The target is a DUF5082 domain-containing protein from Nostoc.

Target sequence: MTSIIISRLTNVDNIRNNRLRELEETQVDLDSVRTFLKFKKEFEIDKNEVKWKRYLEARKDYILCKRKLQDASIGSIAERLEKLNGDLESGIANLKKELAKLENTITVLQTIERVIGIVSRIVLLAR

Starting antibody Fv, numbered sequentially along each chain: VH: QITLKESGPTLVKPTQTLTLTCTVSGFSLTSYRVHWIRQPPGKALEWLGVIFDNGGTDYNAAFMSRLTITKDNSKNQVVLTMNNMDPVDTATYYCARSEGIGGGFDYWGQGTLVTVSS VL: DIQMTQSPSSLSASVGDRVTITCKASQDIYMFLAWYQQKPGKAPKLLIYDASSRHTGVPDRFSGSGYGTDFTFTISSLQPEDIATYFCQQYYGETYTFGQGTKLEIK

Backbone model:
Amino acid sequence: MTSIIISRLTNVDNIRNNRLRELEETQVDLDSVRTFLKFKKEFEIDKNEVKWKRYLEARKDYILCKRKLQDASIGSIAERLEKLNGDLESGIANLKKELAKLENTITVLQTIERVIGIVSRIVLLAR
Amino acid sequence: QITLKESGPTLVKPTQTLTLTCTVSGFSLTSYRVHWIRQPPGKALEWLGVIFDNGGTDYNAAFMSRLTITKDNSKNQVVLTMNNMDPVDTATYYCARSEGIGGGFDYWGQGTLVTVSS
Amino acid sequence: DIQMTQSPSSLSASVGDRVTITCKASQDIYMFLAWYQQKPGKAPKLLIYDASSRHTGVPDRFSGSGYGTDFTFTISSLQPEDIATYFCQQYYGETYTFGQGTKLEIK
């Protein structure tokens, strides 16, 4: 039993490290000049203050929730991470794809926010 | 063709334990989550809980002291057990699936009315 | 728990009318919101997920929008078969919750 428990927590911590690596790689595209200018140029045309504010908040919230995931004790998040790992992995993969396309800013924004929401559930970050 | 079907007793006496079985077809319980939801006559839907693809569970805090959800992946069955039934628990009980946190409940069973009376 | 406040509670409209129903969440739920149609004696049917995405096979006249706390469901041109009760549902919190419903009738 002790060996199984240690092995489980080691496996979950490996899962966390993999998701953190993916979040970090994806943050490079999210924070890129290319992505920022896409949202800024659309704001200058459509004057959609709600979308612009959501984008700025999403950039900040992404960094915050990533840091909370990194800093959490593995024991405190293990069960929720195991439950939601599939959602998180798929969410990050989809975000990578949408950032690469960068075609629909509402879709990109929703995809960023989905990742934030999943991580926030894992670490119990209230908004 | 994706289906879910609830089965079990339709009449339960106060204090008894309700056991309902959701039998699924057209998808694997290792790939999707199954939720239990109820609807008292003429009232809003109430979410009861979920069993995850990996076997973990979450319960509505209002019911968690008397709820258990289990599953058997090989039999395609999800089982709701609810202790200490009361007349206020009279409702139509549904099972429904979700793919993950996003996407909502895409397929529902037809529901089964459970009446709790002495 | 996250409370979902739906309005109006009932609504009467003519065929061809634009119908709008709103839901307000008691806290930020991002886009984790679905809209369902329920006809008497039937299970709910998913129409809209993730606030604005139509479920497979749902007609184009059904749409959703919103983010955060304020959400809107629209039927662009009401049809006779759209008589039903409509519910919003959040799936962000640990306990999922539904709006109390909007009963839609054709006059």
């Amino acid at each position: 039993m002790t060996s199984i428990i240690i092995s489980r927590l080691t496996n979950v911590d490996n899962i966390r490290n993999n998701r953190l690596r993916e979040l970090e790689e994806t943050q490079v595209d999210l924070d890129s000049v290319r992505t920022f200018l896409k949202f800024k140029k659309e704001f200058e045309i459509d004057k959609n203050e709600v979308k612009w504010k959501r984008y700025l908040e999403a950039r900040k919230d992404y960094i915050l929730c990533k840091r909370k995931l990194q800093d959490a004790s593995i024991g405190s998040i293990a069960e929720r991470l195991e439950k939601l790992n599939g959602d998180l992995e798929s969410g990050i993969a989809n975000l990578k794809k949408e950032l690469a396309k960068l075609e629909n800013t509402i879709t990109v924004l929703q995809t960023i926010e989905r990742v934030i929401g999943i991580v926030s559930r894992i670490v119990l970050l209230a908004r | 063709q994706i289906t879910l079907k609830e089965s079990g007793p339709t009449l339960v006496k106060p204090t008894q334990t309700l056991t309902l079985t959701c039998t699924v077809s057209g998808f694997s319980l290792t790939s999707y989550r199954v939720h239990w939801i109820r609807q008292p006559p003429g009232k809003a839907l109430e979410w009861l809980g979920v069993i995850f693809d990996n076997g973990g569970t979450d319960y509505n805090a209002a019911f968690m002291s008397r709820l258990t959800i289990t599953k058997d992946n090989s039999k395609n069955q999800v089982v709701l057990t609810m202790n200490n039934m009361d007349p206020v628990d009279t409702a139509t009980y549904y099972c429904a699936r979700s793919e993950g946190i996003g996407g909502g409940f895409d397929y529902w069973g037809q529901g089964t009315l459970v009446t709790v009376s002495s | 728990d996250i409370q979902m406040t739906q309005s109006p509670s009932s609504l009467s409209a003519s065929v061809g009318d634009r119908v709008t129903i709103t839901c307000k969440a008691s806290q930020d739920i991002y886009m984790f919101l679905a809209w369902y149609q329920q006809k008497p004696g039937k299970a709910p049917k998913l129409l809209i997920y993730d606030a604005s995405s139509r479920h497979t096979g749902v007609p184009d006249r059904f749409s959703g929008s919103g983010y955060g706390t304020d959400f809107t469901f629209t039927i662009s041109s009401l049809q006779p078969e759209d008589i039903a009760t409509y519910f919003c549902q959040q799936y962000y919190g640990e306990t999922y919750t539904f709006g109390q419903g909007t009963k839609l009738e054709i006059k």

All structures and outcomes described here are computed predictions, and none comes from an experiment.

The first mutant carries L:M31Y in CDR-L1 (L: and H: mark the light and heavy chains; target residues have no prefix). The methionine rests against E113 and R114. By the model, this mutant is about as likely to bind as the starting design, which remains the template, the best design so far. The tyrosine packs against Q110 and E113 and hydrogen-bonds to the Q110 backbone. Elsewhere, L:Y96 meets R121 while L:F32 leaves G117, so gains and losses may simply cancel.

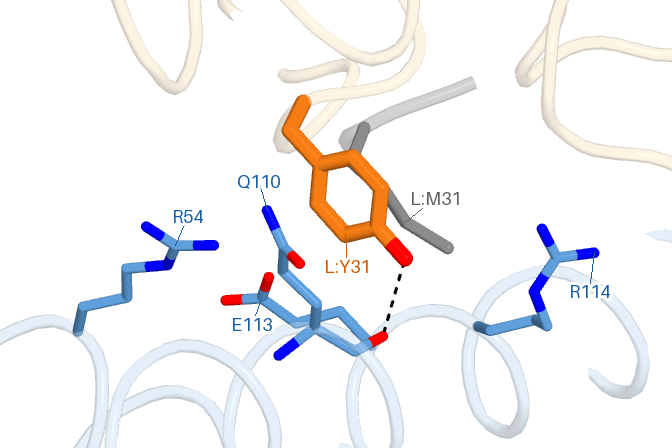
L:M31Y, with the old side chain in gray, the new one in orange, and target residues R54, Q110, E113 and R114 in blue. Here and below, any dashes link polar atoms that lie close in one sampled model; the description keeps to bonds found in a majority of the models.

In CDR-H3, H:I101P replaces an isoleucine that lies against I118 and R121 on a target helix. The substitution is expected to hurt badly and is set aside. The model finds no reliable pose for the mutant. Proline restricts the backbone and has less reach, so it probably distorts the loop or gives up nonpolar packing.

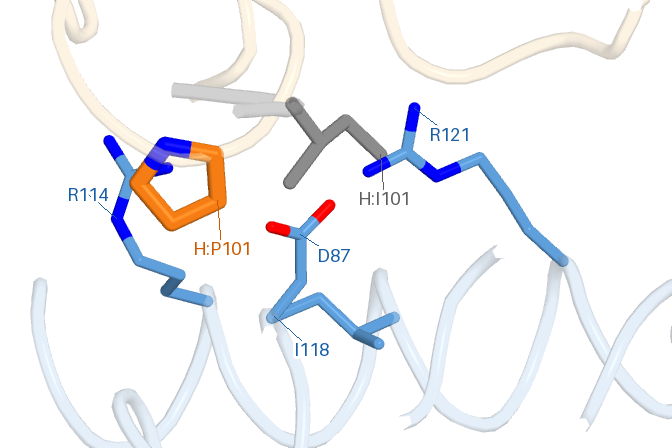
H:I101P with target residues D87, R114, I118 and R121.

H:T57D alters a CDR-H2 threonine whose backbone hydrogen-bonds to K83. The model rates this mutant less likely to bind, and the threonine stays. Its pose is too uncertain for contacts to explain the result. A nearby target lysine is evidently no guarantee that an added acid will help.

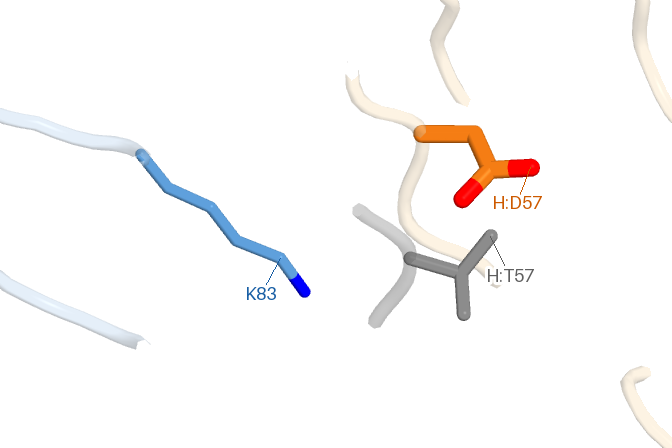
H:T57D with target residue K83.

In the same loop, H:F52L exchanges a phenylalanine that packs against K83 and L84. Binding becomes far less likely, by the model, so the template is unchanged. No dependable pose emerges, but a plausible reason is that the flat ring covers the hydrocarbon stem of K83 in a way that a smaller, branched leucine cannot.

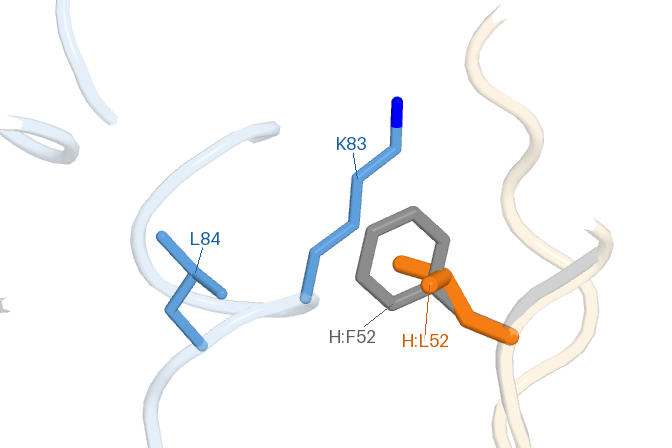
H:F52L laid onto the template's pose, with target residues K83 and L84.

H:G103K puts a long, positive side chain on a CDR-H3 glycine that has no consistent contact with the target. This substitution is expected to help, and the mutant becomes the template. The lysine finds no lasting partner either, so the contacts do not explain the gain. Replacing a flexible glycine may steady the loop.

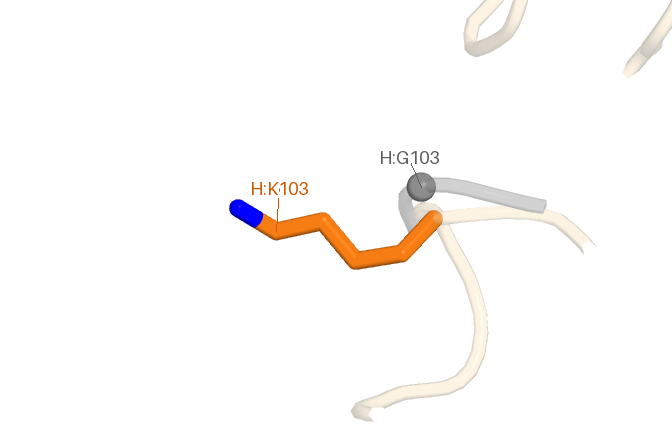
H:G103K, with no target residue near enough to be drawn.

Back in CDR-L1, L:Y30R replaces a tyrosine that, in the current template, hydrogen-bonds to D61 and R127 and lies against E113, I116 and R127. The mutant is more likely to bind, by the model, and the arginine is carried forward. It forms a salt bridge with D61 and packs against R127 despite their shared positive charge. H:K103 also now sits near the similarly charged R114. Pairing with D61 appears to outweigh any repulsion.

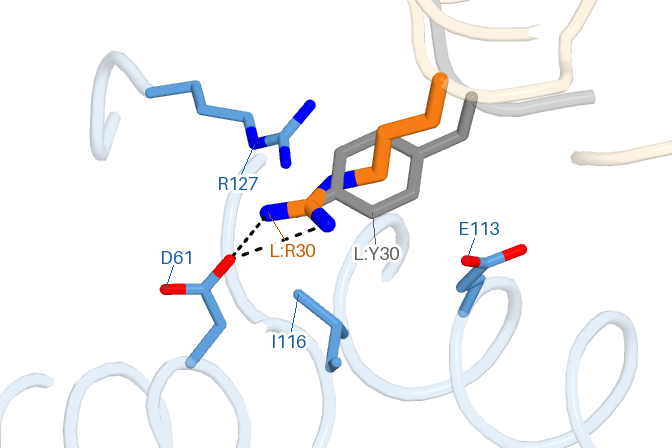
L:Y30R with target residues D61, E113, I116 and R127.

H:I101F changes the CDR-H3 isoleucine, which now touches L84, I118 and R121 and hydrogen-bonds through its backbone to D87. The model expects this to help, so it joins the template. The phenylalanine packs against D87, G117, I118 and R121, and its backbone bonds to both D87 and R114. Because G117 has no side chain, it probably leaves a shallow hollow on the helix that a ring fills well.

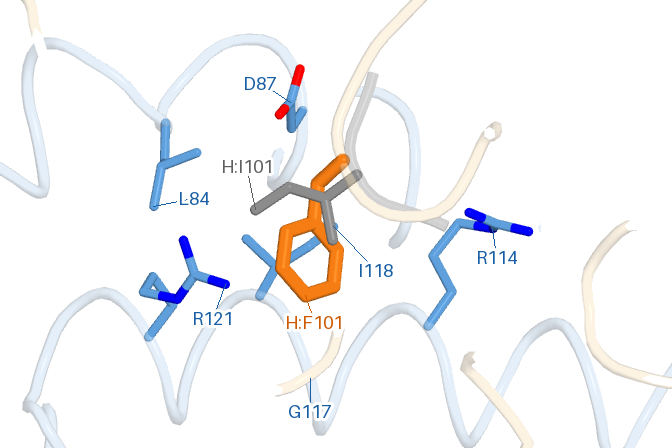
H:I101F with target residues L84, D87, R114, G117, I118 and R121.

L:M31N puts a short amide in place of the methionine that now spans Q110, E113 and R114. This substitution is expected to hurt and is not kept. The asparagine only grazes R54, Q110 and E113, and L:F32 loses its packing against R114, although the L:E94 backbone gains a hydrogen bond to R121. Since tyrosine is tolerated here, the position seems to need a side chain large enough to lie along the helix.

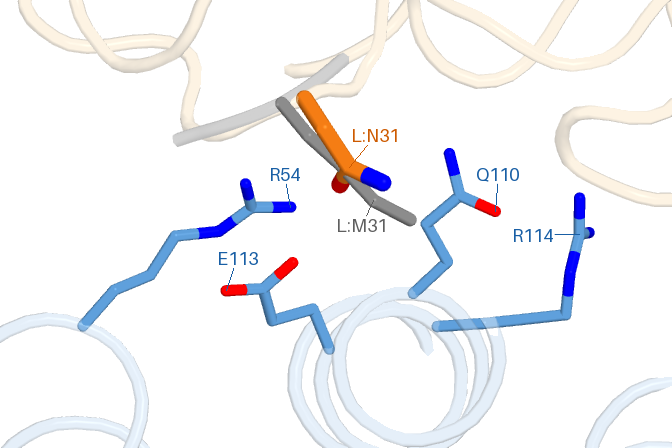
L:M31N with target residues R54, Q110, E113 and R114.

With H:F101N, an amide replaces the ring that rests on D87, G117, I118 and R121. By the model, the mutant is far less likely to bind, and phenylalanine is retained. Asparagine preserves the backbone hydrogen bonds to D87 and R114 but packs only against R114. The backbones of L:Y92 and L:G93 also lose their bonds to R121. Nonpolar bulk therefore seems to matter here, both to cover the helix and perhaps to hold R121 where CDR-L3 can reach it.

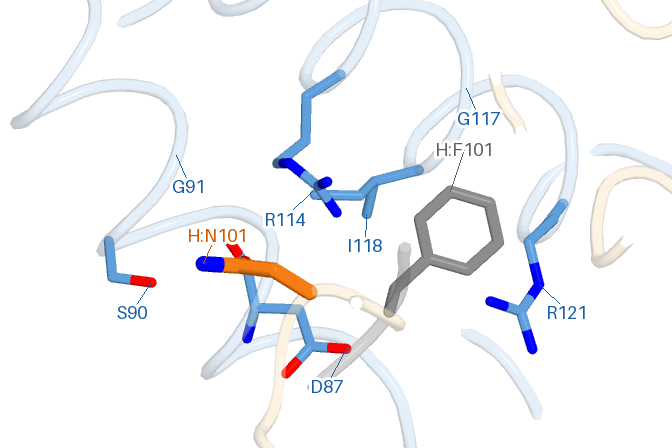
H:F101N with target residues including D87, R114, G117, I118 and R121.

One position earlier, H:G100Y adds a ring to a glycine that just brushes D87. It is expected to make little difference, and the template keeps its glycine. The tyrosine packs against D87 and R114, H:K103 is no longer close to R114, and L:Y67 gains a hydrogen bond to R127. However, L:R30 now presses against the positive R127. The added contact may be offset by the cost of these rearrangements.

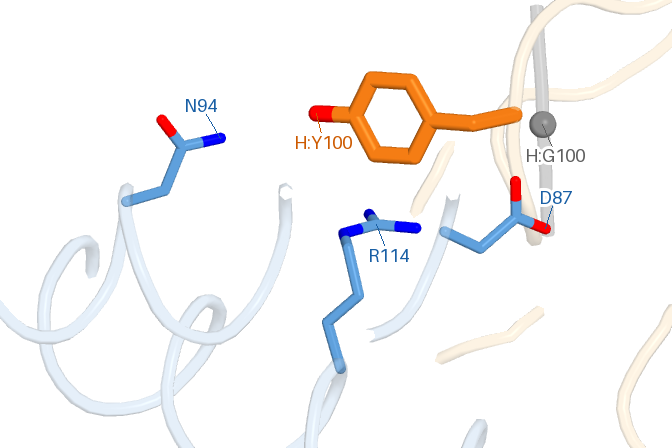
H:G100Y with target residues D87, N94 and R114.

H:G56Q replaces a CDR-H2 glycine in only marginal contact with K83. The model expects the substitution to hurt, so it is dropped. The glutamine does pack against K83, which leaves the loss without a clear local explanation. The loop may need a backbone shape that favors glycine, or the renewed approach of L:R30 to R127 may carry a cost.

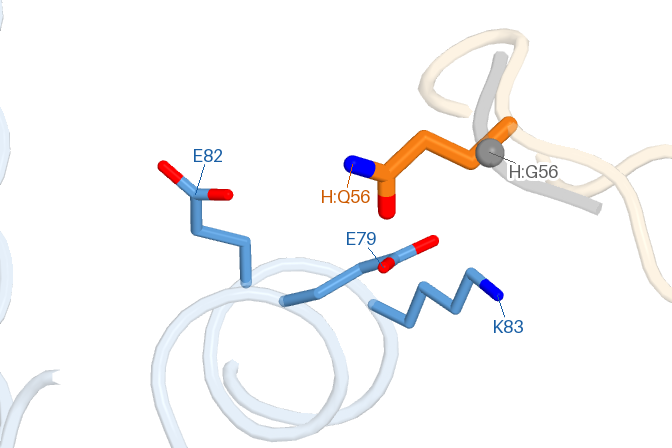
H:G56Q with target residues E79, E82 and K83.

In CDR-L3, L:Y91E swaps a tyrosine that scarcely reaches R121 for an acid. This mutant is more likely to bind, by the model, and becomes the template. The glutamate hardly touches R121 either, and the H:G102 backbone loses a hydrogen bond to R114, so direct contacts do not account for the gain. One possibility is longer-range attraction to the positive helix face bearing R114 and R121.

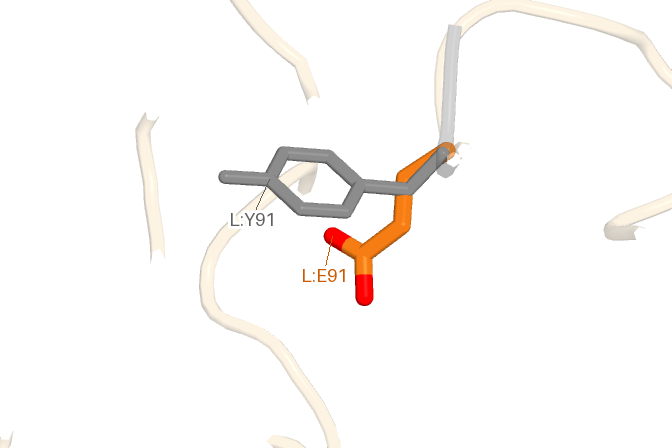
L:Y91E, with no target residue close enough to appear.

L:R30W replaces an arginine that now forms salt bridges with D61 and E113 and packs against D61 and I116. The change is expected to hurt severely, and arginine stays. Tryptophan lies against R127 instead, and both L:M31 and L:S53 lose their hold on Q110, although H:G102 regains its backbone bond to R114. Tyrosine also ranks below arginine here, which suggests that this acidic site rewards positive charge more than aromatic surface.

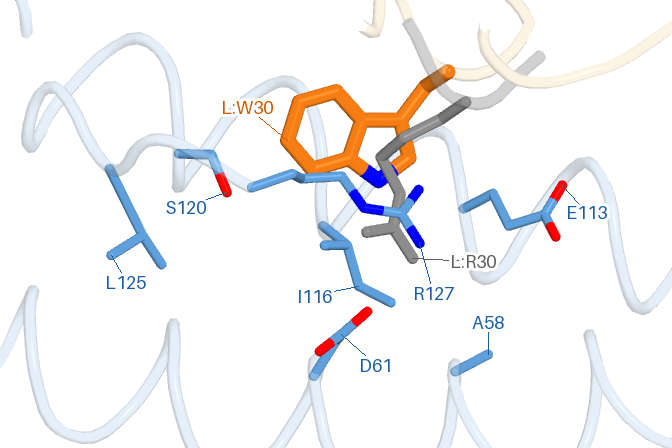
L:R30W with target residues including D61, E113, I116 and R127.

H:N54S shortens a CDR-H2 asparagine that skims E82 and K83. The model finds the mutant about equally likely to bind, leaving the template as it is. The serine makes only glancing contact with K83, so neither small polar residue seems to contribute much.

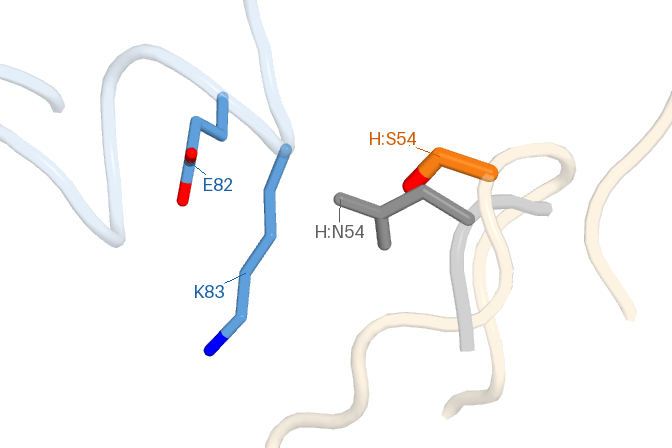
H:N54S with target residues E82 and K83.

The best design of the series combines H:I101F, H:G103K, L:Y30R and L:Y91E. By the model, it is far more likely to bind than the starting design, and its interface is predicted with confidence.

Final sequence: VH: QITLKESGPTLVKPTQTLTLTCTVSGFSLTSYRVHWIRQPPGKALEWLGVIFDNGGTDYNAAFMSRLTITKDNSKNQVVLTMNNMDPVDTATYYCARSEGFGKGFDYWGQGTLVTVSS VL: DIQMTQSPSSLSASVGDRVTITCKASQDIRMFLAWYQQKPGKAPKLLIYDASSRHTGVPDRFSGSGYGTDFTFTISSLQPEDIATYFCQQEYGETYTFGQGTKLEIK

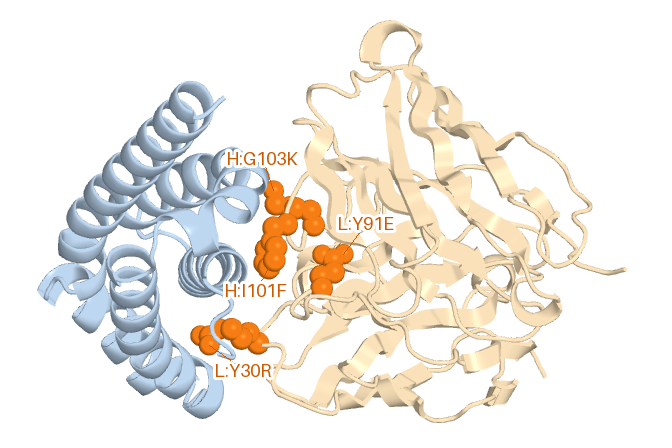
The whole final complex, with the target in pale blue, the binder in pale orange, and side chains that differ from the start as orange spheres.

The predictions favor a binder that lays aromatic rings on this target's helices and pairs the charges around them. Phenylalanine is preferred at H:101, over G117, I118 and R121, and at H:52, against K83. Position L:30 calls for a long, positive side chain to meet D61 and E113, and L:31 for one with the reach of methionine or tyrosine. Lysine at H:103 and glutamate at L:91 are also favored, though their contacts do not show why.

The modelled interface further includes salt bridges from H:R33 to D87, H:D58 to K83 and L:D50 to R114, along with packing by L:F32 and the framework residue L:Y67. No mutant tests these positions, so their importance is inferred from the structure alone.

The predictions argue against proline or a small polar residue at H:101, leucine at H:52, an aromatic residue at L:30, and a short amide at L:31. In CDR-H2, they favor keeping H:G56 and H:T57 over introducing glutamine and aspartate, respectively, beside K83.